# Mutating a minibinder against an NTF2 family protein

The target is a nuclear transport factor 2 (NTF2) family protein from Acidimicrobiales, possibly a single domain of it. Its site combines helix, strand and loop surfaces, with exposed hydrophobic side chains among acidic ones.

Target sequence: MEAGDREAWLGIFAEDAVVQDPVGPSMFDEVGDGHRGPEARAAFWDTVIAPNPVQMRIHASYAGGDEVANVITIVNRFPDGSQALVPGIAIYCVDAAGKVRSLRAFWELDQMVFEPAPT

Starting binder, a helical protein of 93 residues: SPEGDRQLTEFLSSPGFQENFANILERMPELLRVQGQPEELVERAASLVEEARERGLMIGLPEFVEILKDFMGGRMSYAEFVDAFERYIESQR

In silico complex, binder last:
């Protein structure tokens, strides 16, 4: 993952924004309180996102007030052509300046569909 | 569910995931540190990751895949994961 991608991703957030991905306790967030503030979000990028880049496919978006709920598939595509597809919902809350003040992603690993490499 | 479990097992055993998780494991000590874990646990994790790398240990074997399911499912603390990882490495000697 390139340094420009890191700065672009970190730059979408308000200063005190929280990221929960997934929401709740997980191997990325033992307590499940979320990654709050610029240092915690940078650590999440460096330890989780950068070594495991994913693509997010958005199937539908629904807006209400200052929030948007996206129906998504989280896609891990591997060099051998295999991929893992995890369905979920990502909810963004934005401030008046258009900065994200919270990102809450809901997904469950046991709903994953694995597509092995083509032979 | 049995079907979900089979899908997860196939995924966790796959070469693509194994390479990707090896990269995540290399960052595990840093993850533990930023998550506020004791430095002793961080150092244990670092030593285990180094040993696994040096020995070329497979993390796709059935015993470790079951550990991964619990850890990735949020049912295992970091300390429990490091203990389970250590036992797994010892079992492979």
């Amino acid at each position: 993952m390139e340094a420009g991608d890191r700065e672009a991703w970190l730059g979408i957030f308000a200063e005190d924004a929280v990221v929960q991905d997934p929401v709740g306790p997980s191997m990325f967030d033992e307590v499940g309180d979320g990654h709050r503030g610029p240092e915690a979000r940078a650590a999440f990028w460096d330890t989780v996102i950068a070594p495991n880049p994913v693509q997010m496919r958005i199937h539908a978006s629904y807006a209400g007030g200052d929030e948007v709920a996206n129906v998504i598939t989280i896609v891990n595509r591997f060099p051998d052509g295999s991929q893992a597809l995890v369905p979920g919902i990502a909810i963004y809350c934005v401030d008046a300046a258009g900065k994200v003040r919270s990102l809450r992603a809901f997904w469950e690993l046991d709903q994953m569909v694995f597509e092995p490499a083509p032979t | 569910s049995p079907e979900g479990d089979r899908q997860l097992t196939e995924f966790l055993s796959s070469p693509g995931f194994q390479e990707n998780f090896a990269n995540i494991l290399e960052r595990m000590p840093e993850l533990l540190r930023v998550q506020g874990q004791p430095e002793e646990l961080v150092e244990r994790a670092a030593s285990l990751v180094e040993e696994a790398r040096e020995r070329g240990l497979m993390i796709g074997l059935p015993e470790f895949v079951e550990i991964l399911k619990d850890f990735m499912g949020g049912r295992m603390s970091y300390a429990e994961f490091v203990d389970a990882f250590e036992r797994y490495i010892e079992s492979q000697r």

The binder's first helix lies against target Met112 and Phe114, and its second runs from target Phe78 past Pro51 and Thr47 to Ala43. Its fourth and fifth helices meet the target loop around Met27.

All structures and effects on binding here are computed, not measured, and may be mistaken. Each round mutates the parent, the best design so far. Residues belong to the binder unless marked as the target's.

## Round 1

Serine goes in place of Gln7, alanine in place of Gly16 and phenylalanine in place of Met72. Gln7 hydrogen-bonds to the backbone of target Phe114, Gly16 grazes target Phe78, and Met72 rests on target Met27 and Leu109.

Predicted binding is weaker. Ser7 adds a hydrogen bond to the backbone of target Met112, Ala16 packs against target Phe78, and Phe72 keeps the methionine's partners. However, Ile24 leaves target Pro51 and Asn52, which may outweigh the gains. No single mutation can be blamed.

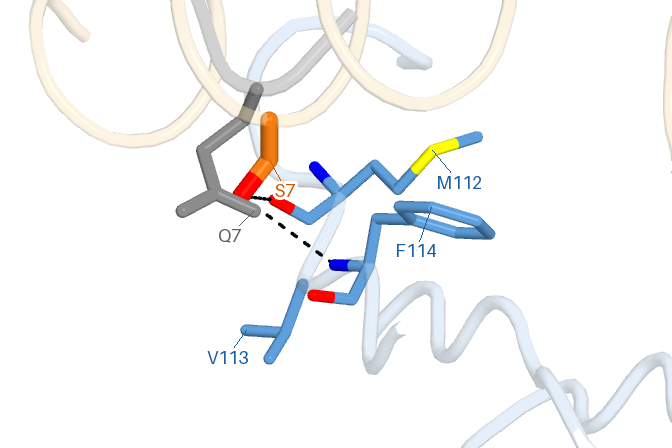
Serine in place of Gln7 beside target Met112, Val113 and Phe114, with the old side chain gray, the new one orange and target residues blue. The close-ups each come from a single predicted structure, whose polar contacts are dashed; some don't hold up in repeat predictions, and the text doesn't count them.

## Round 2

Methionine is tried in place of Gly16, which only brushes target Phe78.

The design is less likely to bind, by the model. Met16 reaches target Phe78, Pro79 and Asp80, but Asn20 loses its hydrogen bond to target Asn52 and its packing on target Phe78. A side chain here may displace the second helix.

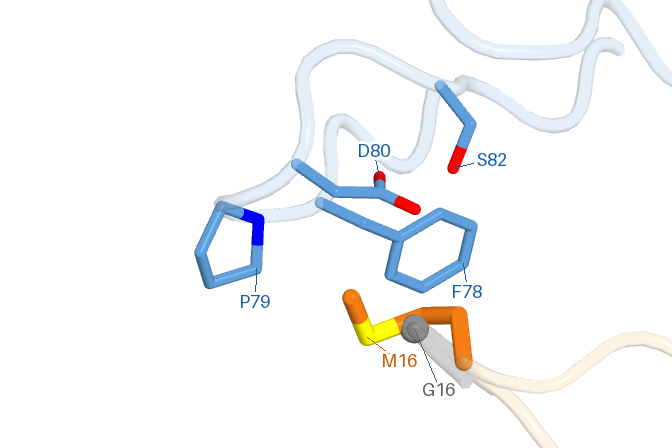
Methionine in place of Gly16, near target Phe78, Pro79 and Asp80.

## Round 3

Lysine goes in place of Arg27, which hydrogen-bonds to the backbone of target Asp46 and lies against target Thr47.

Predicted binding is about the same, and the parent stays. Lys27 trades both contacts for packing on target Pro51. A long, positive side chain near the aspartate may matter more than the particular hydrogen bond.

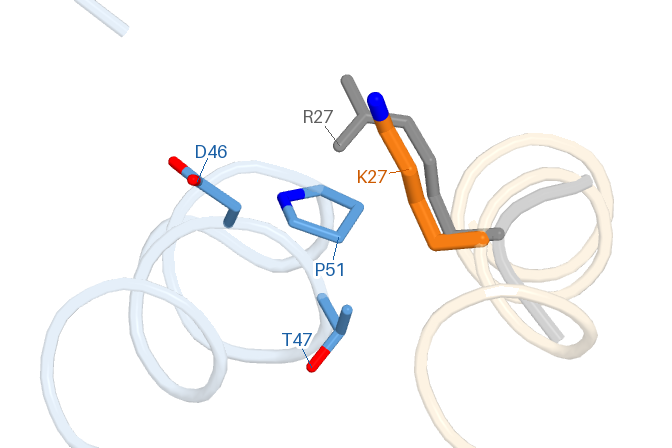
Lysine in place of Arg27, with target Asp46, Thr47 and Pro51.

## Round 4

The mutations are arginine in place of Glu10, tyrosine in place of Gln37 and arginine in place of Glu90. Glu10 lies against target Phe114, Gln37 hydrogen-bonds to target Glu30, and Glu90 has no lasting target contact.

By the model, this design is more likely to bind, and it becomes the parent. Arg10 still meets target Phe114, Tyr37 both hydrogen-bonds to and packs against target Glu30, and Arg90 stays clear. The binder's Glu30 no longer sits close to the like charge of target Asp46, and Ile24 gains target Phe28 while losing target Pro51. Exchanging acids for bases plausibly suits this acidic target, though the mutations' separate effects are unknown.

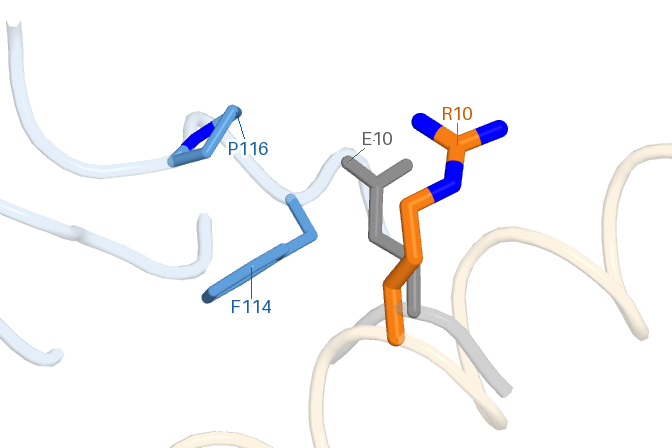
Arginine in place of Glu10, beside target Phe114 and Pro116.

## Round 5

Isoleucine goes in place of Val49, a third-helix residue with no regular target contact.

Predicted binding is stronger, so Ile49 is carried forward. It does not reach the target either, but Met28 now packs against target Thr47, while Tyr78 loses a hydrogen bond to the backbone of target Phe28. The extra carbon may adjust how the binder's helices sit together, though the contacts do not settle this.

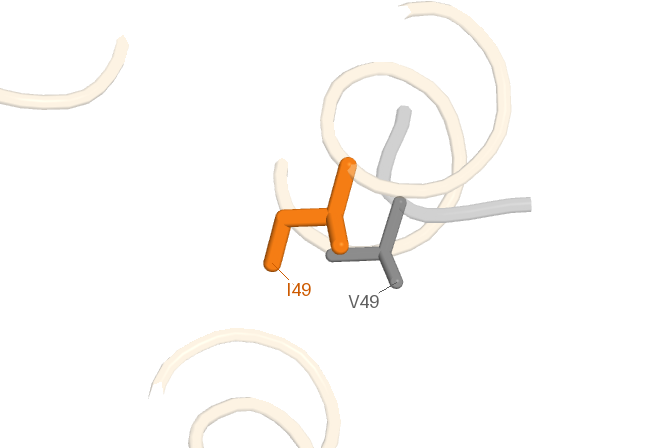
Isoleucine in place of Val49, with no target residue near enough to draw.

## Round 6

Lysine is tried in place of Arg10, which in this parent touches target Phe114 and Pro116.

The model rates the design less likely to bind. Lys10 keeps only target Phe114, and Asn20 stops packing against target Asn52. Since the charge is unchanged, arginine's reach and flat guanidinium group probably contribute.

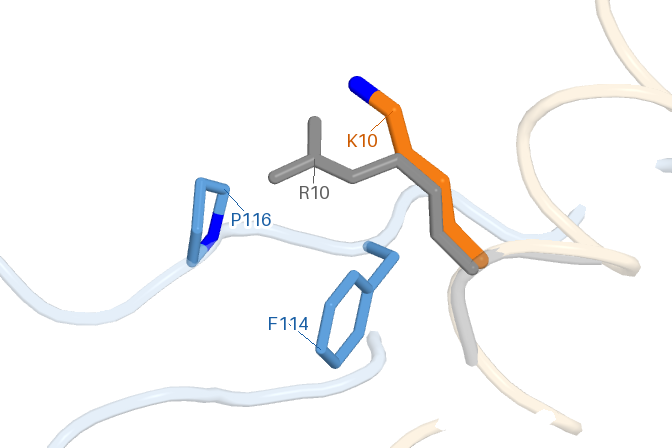
Lysine in place of Arg10, beside target Phe114 and Pro116.

## Round 7

Alanine goes in place of Leu31, which nestles among target Phe28, Ala43 and Thr47.

Predicted binding weakens. Ala31 touches only target Thr47, and Phe21 loses target Met27. A methyl group seems too small to cover this largely nonpolar patch.

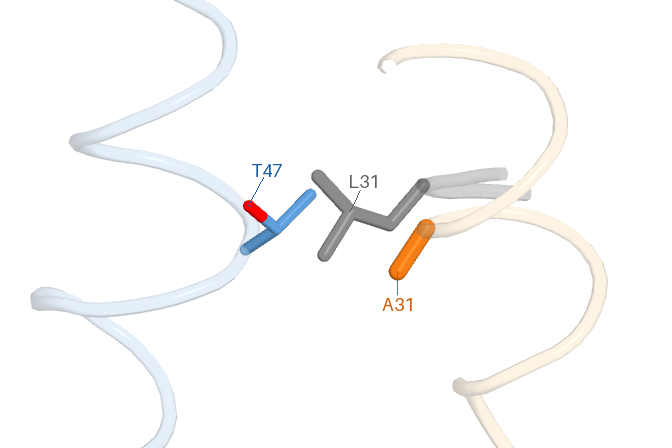
Alanine in place of Leu31 near target Thr47, with the old binder laid onto the new pose.

## Round 8

This round puts tyrosine in place of Phe11, methionine in place of Arg27 and arginine in place of Tyr37. Phe11 sits among target Phe78, Ala84, Met112 and Phe114. Arg27 meets target Asp46, Thr47 and Pro51, and Tyr37 engages target Glu30.

The result is weaker predicted binding. Tyr11 keeps the same neighbours and Arg37 forms a salt bridge with target Glu30, but Met27 retains only target Thr47. Losing the arginine at 27 is a plausible cost, as is a hydroxyl among hydrophobic residues, but this round cannot separate them.

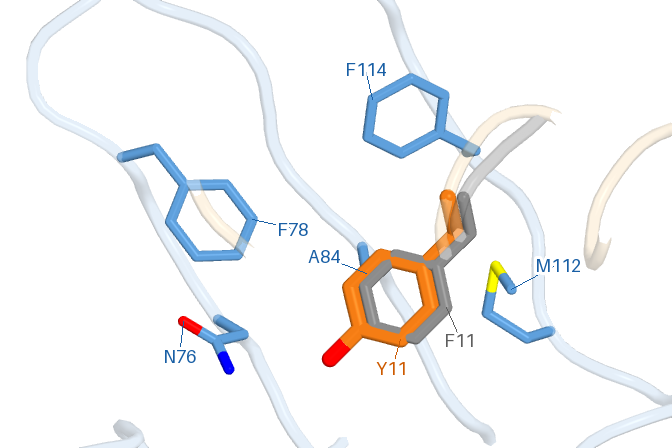
Tyrosine in place of Phe11, among target Phe78, Ala84, Met112 and Phe114.

## Round 9

Methionine in place of Arg27 is now the only mutation. The arginine hydrogen-bonds to the backbone of target Asp46 and packs against target Thr47 and Pro51.

Predicted binding is much weaker. Met27 hardly reaches any of them, and Leu8 loses target Leu109. Lysine was tolerated in the earlier parent, so positive charge probably matters here. The milder loss in round 8 suggests that its other mutations partly compensated.

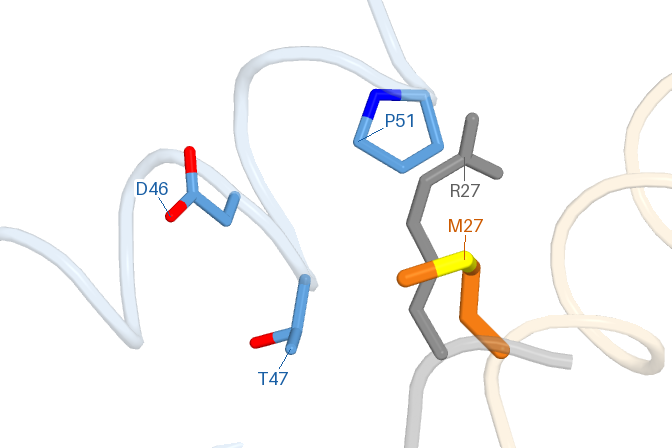
Methionine in place of Arg27, with target Asp46, Thr47 and Pro51.

## Round 10

Alanine goes in place of Ile24, which lies against target Phe28 and Pro51.

This design is far less likely to bind, by the model. Ala24 makes no lasting target contact, and packing as distant as Leu8 on target Leu109 disappears. Isoleucine's bulk appears to anchor the middle of the interface.

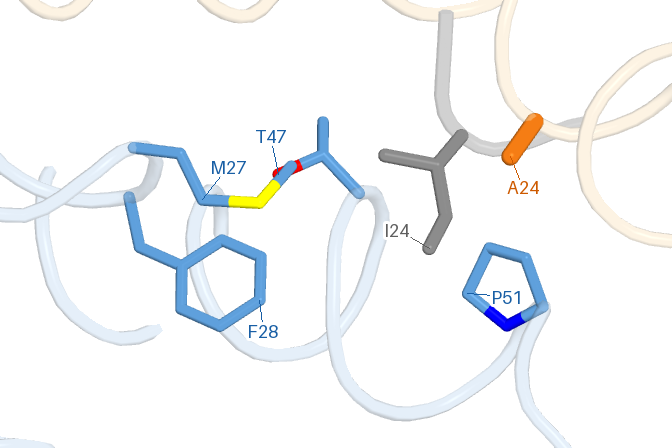
Alanine in place of Ile24, facing target Met27, Phe28, Thr47 and Pro51.

## Round 11

The mutations are methionine in place of Arg10, asparagine in place of Arg27 and isoleucine in place of Leu31. Arg10 touches target Phe114 and Pro116, Arg27 spans target Asp46, Thr47 and Pro51, and Leu31 covers target Phe28, Ala43 and Thr47.

Predicted binding becomes much weaker. Met10 keeps only target Phe114, Ile31 keeps only target Thr47, and Asn27 loses steady contact altogether. Reduced packing and lost positive charge may both contribute.

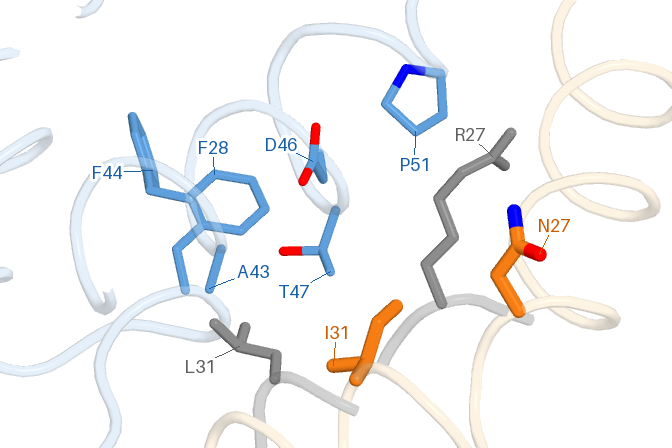
Isoleucine in place of Leu31 and asparagine in place of Arg27, near target Phe28, Ala43, Asp46 and Thr47.

## Round 12

Leucine goes in place of Phe71, which rests on target Met27.

By the model, the design is about as likely to bind, and the parent is kept. Leu71 makes the same contact, so an aromatic ring seems unnecessary. Arg10 loses target Pro116 and Asn20 loses target Asn52, hinting that neither contact is essential.

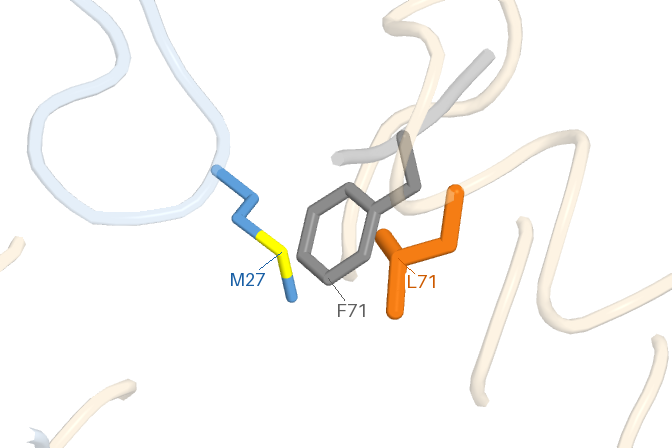
Leucine in place of Phe71, beside target Met27.

## Round 13

Leucine is tried in place of Ile24, asparagine in place of Leu31 and isoleucine in place of Val34. Ile24 touches target Phe28 and Pro51, Leu31 touches target Phe28, Ala43 and Thr47, and Val34 touches target Glu39 and Ala43.

The model makes this design much less likely to bind. Leu24 and Asn31 both lose target Phe28, Asn31 also loses target Ala43, and Ile34 loses target Glu39. Uncovering the phenylalanine and placing a polar amide beside it are likely costs, though neither is tested separately.

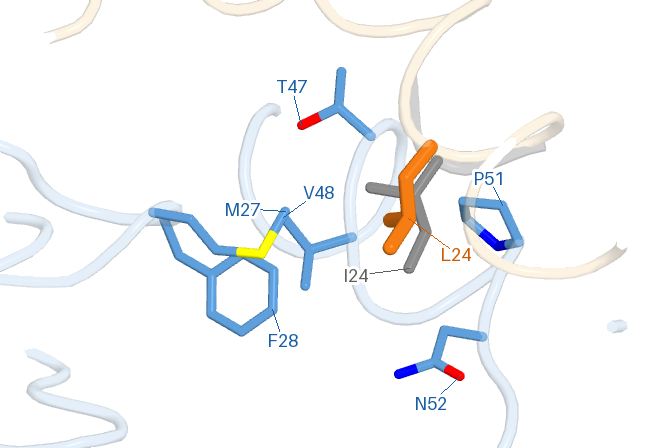
Leucine in place of Ile24, near target Phe28, Thr47 and Pro51.

## Round 14

Tyrosine goes in place of Arg10, histidine in place of Asn23 and glutamine in place of Met28. Arg10 contacts target Phe114 and Pro116, Asn23 skims target Pro51, and Met28 packs against target Phe28 and Thr47.

Predicted binding is weaker. Tyr10 retains only target Phe114, and His23 remains marginal. Gln28 exchanges its packing for a hydrogen bond to the backbone of target Met27. That may be a poor trade on a nonpolar surface, but losing Arg10 could also explain the result.

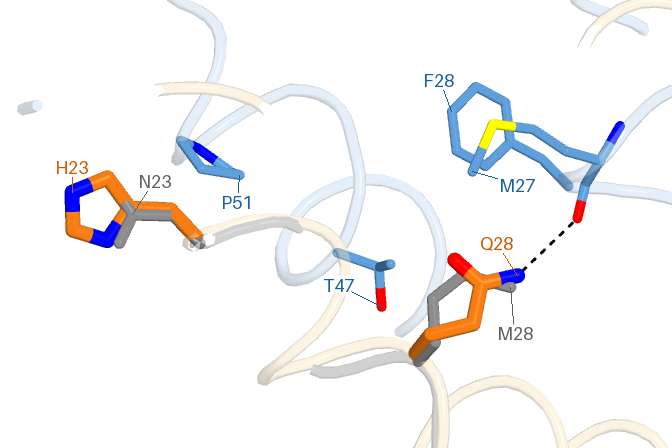
Glutamine in place of Met28 and histidine in place of Asn23, with target Met27, Phe28, Thr47 and Pro51.

## Round 15

This round puts lysine in place of Ser14, tyrosine in place of Asn20 and methionine in place of Leu31. Ser14 touches target Phe114. Asn20 hydrogen-bonds to target Asn52 and packs against it and target Phe78, while Leu31 meets target Phe28, Ala43 and Thr47.

Much weaker binding is predicted. Lys14 keeps its partner, but Tyr20 loses target Phe78 and Met31 scarcely touches the target. Phe11 leaves target Phe114, and the binder's Glu30 again approaches target Asp46. Together, the longer side chains may unseat the helices.

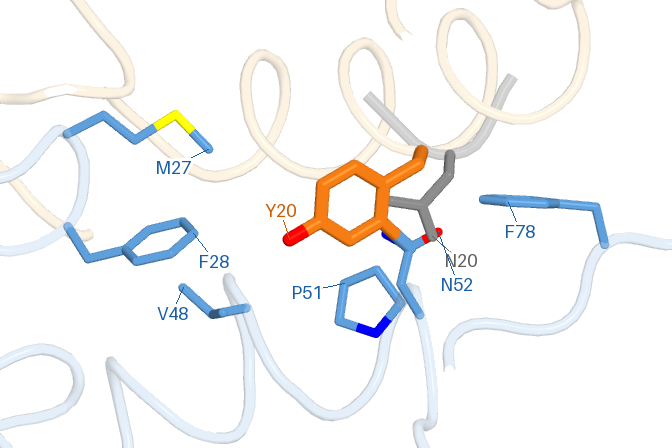
Tyrosine in place of Asn20, near target Pro51, Asn52 and Phe78.

## Round 16

Valine goes in place of Asn20, which hydrogen-bonds to target Asn52 and lies against it and target Phe78.

The design is more likely to bind, by the model, and becomes the parent. Val20 packs against both residues without the hydrogen bond. The backbone of Gly16 now hydrogen-bonds to target Asp80, Glu19 meets target Pro79, and Met28 reaches target Met27. A compact nonpolar side chain probably suits the aromatic ring and lets the helix settle closer.

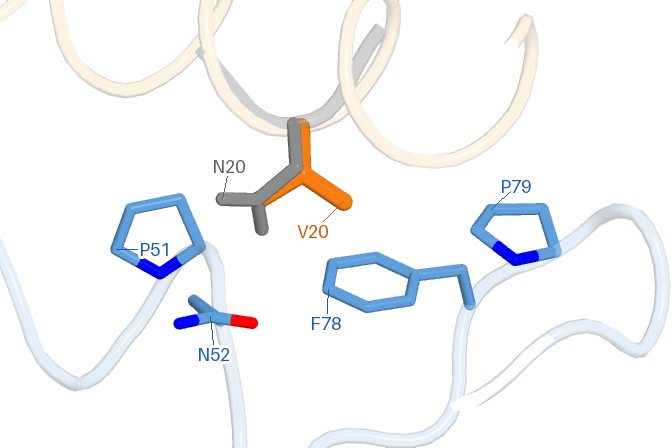
Valine in place of Asn20, among target Pro51, Asn52, Phe78 and Pro79.

## Round 17

The mutations are serine in place of Gly4, alanine in place of Gly16 and tryptophan in place of Phe71. Gly4 grazes target Asp110, the backbone of Gly16 hydrogen-bonds to target Asp80, and Phe71 rests on target Met27.

Predicted binding is much weaker. Ser4 hydrogen-bonds to the backbone of target Asp110, and Trp71 keeps target Met27. Ala16 packs against target Phe78 but loses the bond to target Asp80, while Glu19, Ile24 and Met28 each lose packing. This fits the earlier signs of crowding at 16, although the bulky tryptophan could also be responsible.

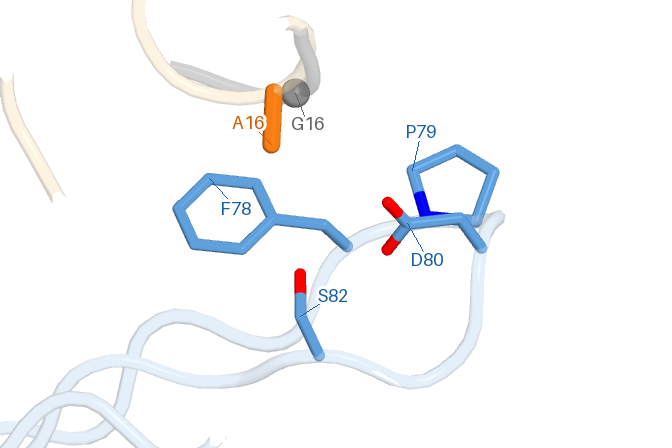
Alanine in place of Gly16, near target Phe78, Pro79 and Asp80.

## The resulting design

The best design comes from round 16 and carries Arg10, Val20, Tyr37, Ile49 and Arg90. By the model, it is far more likely to bind than the start, and its interface is predicted with confidence.

Final sequence: SPEGDRQLTRFLSSPGFQEVFANILERMPELLRVQGYPEELVERAASLIEEARERGLMIGLPEFVEILKDFMGGRMSYAEFVDAFERYIRSQR

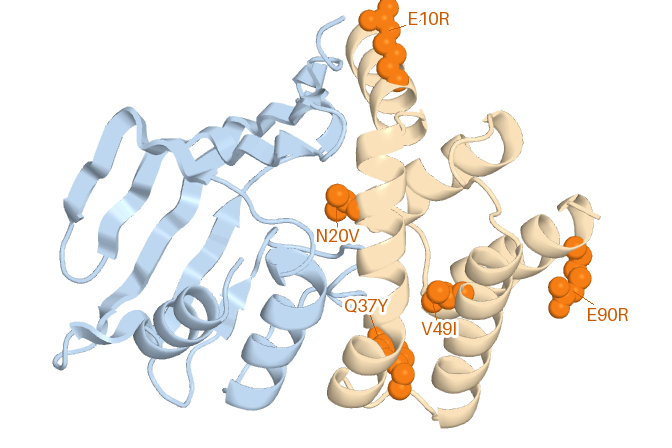
The final complex, with the target pale blue, the binder pale orange and side chains that differ from the start as orange spheres.

## What this target wants

The predictions favor a hydrophobic face along the second helix: compact valine at 20 against target Phe78, isoleucine at 24 over target Phe28 and Pro51, and leucine at 31 among target Phe28, Ala43 and Thr47. Met28 extends this face and Phe11 covers the patch around target Met112 and Phe114, though neither was mutated alone. Phenylalanine and leucine serve about equally at 71.

They also favor a long, positive side chain at 27 near target Asp46, and arginine over lysine at 10 against target Phe114. Tyr37 and Arg90 are supported only as part of a group, while Ile49 shows that a residue outside the interface can improve predicted binding.

The predictions argue against shrinking 24 or 31, removing the charge at 27, or adding a side chain at Gly16. A new hydrogen bond or salt bridge is no assurance of stronger predicted binding when the surrounding packing is lost.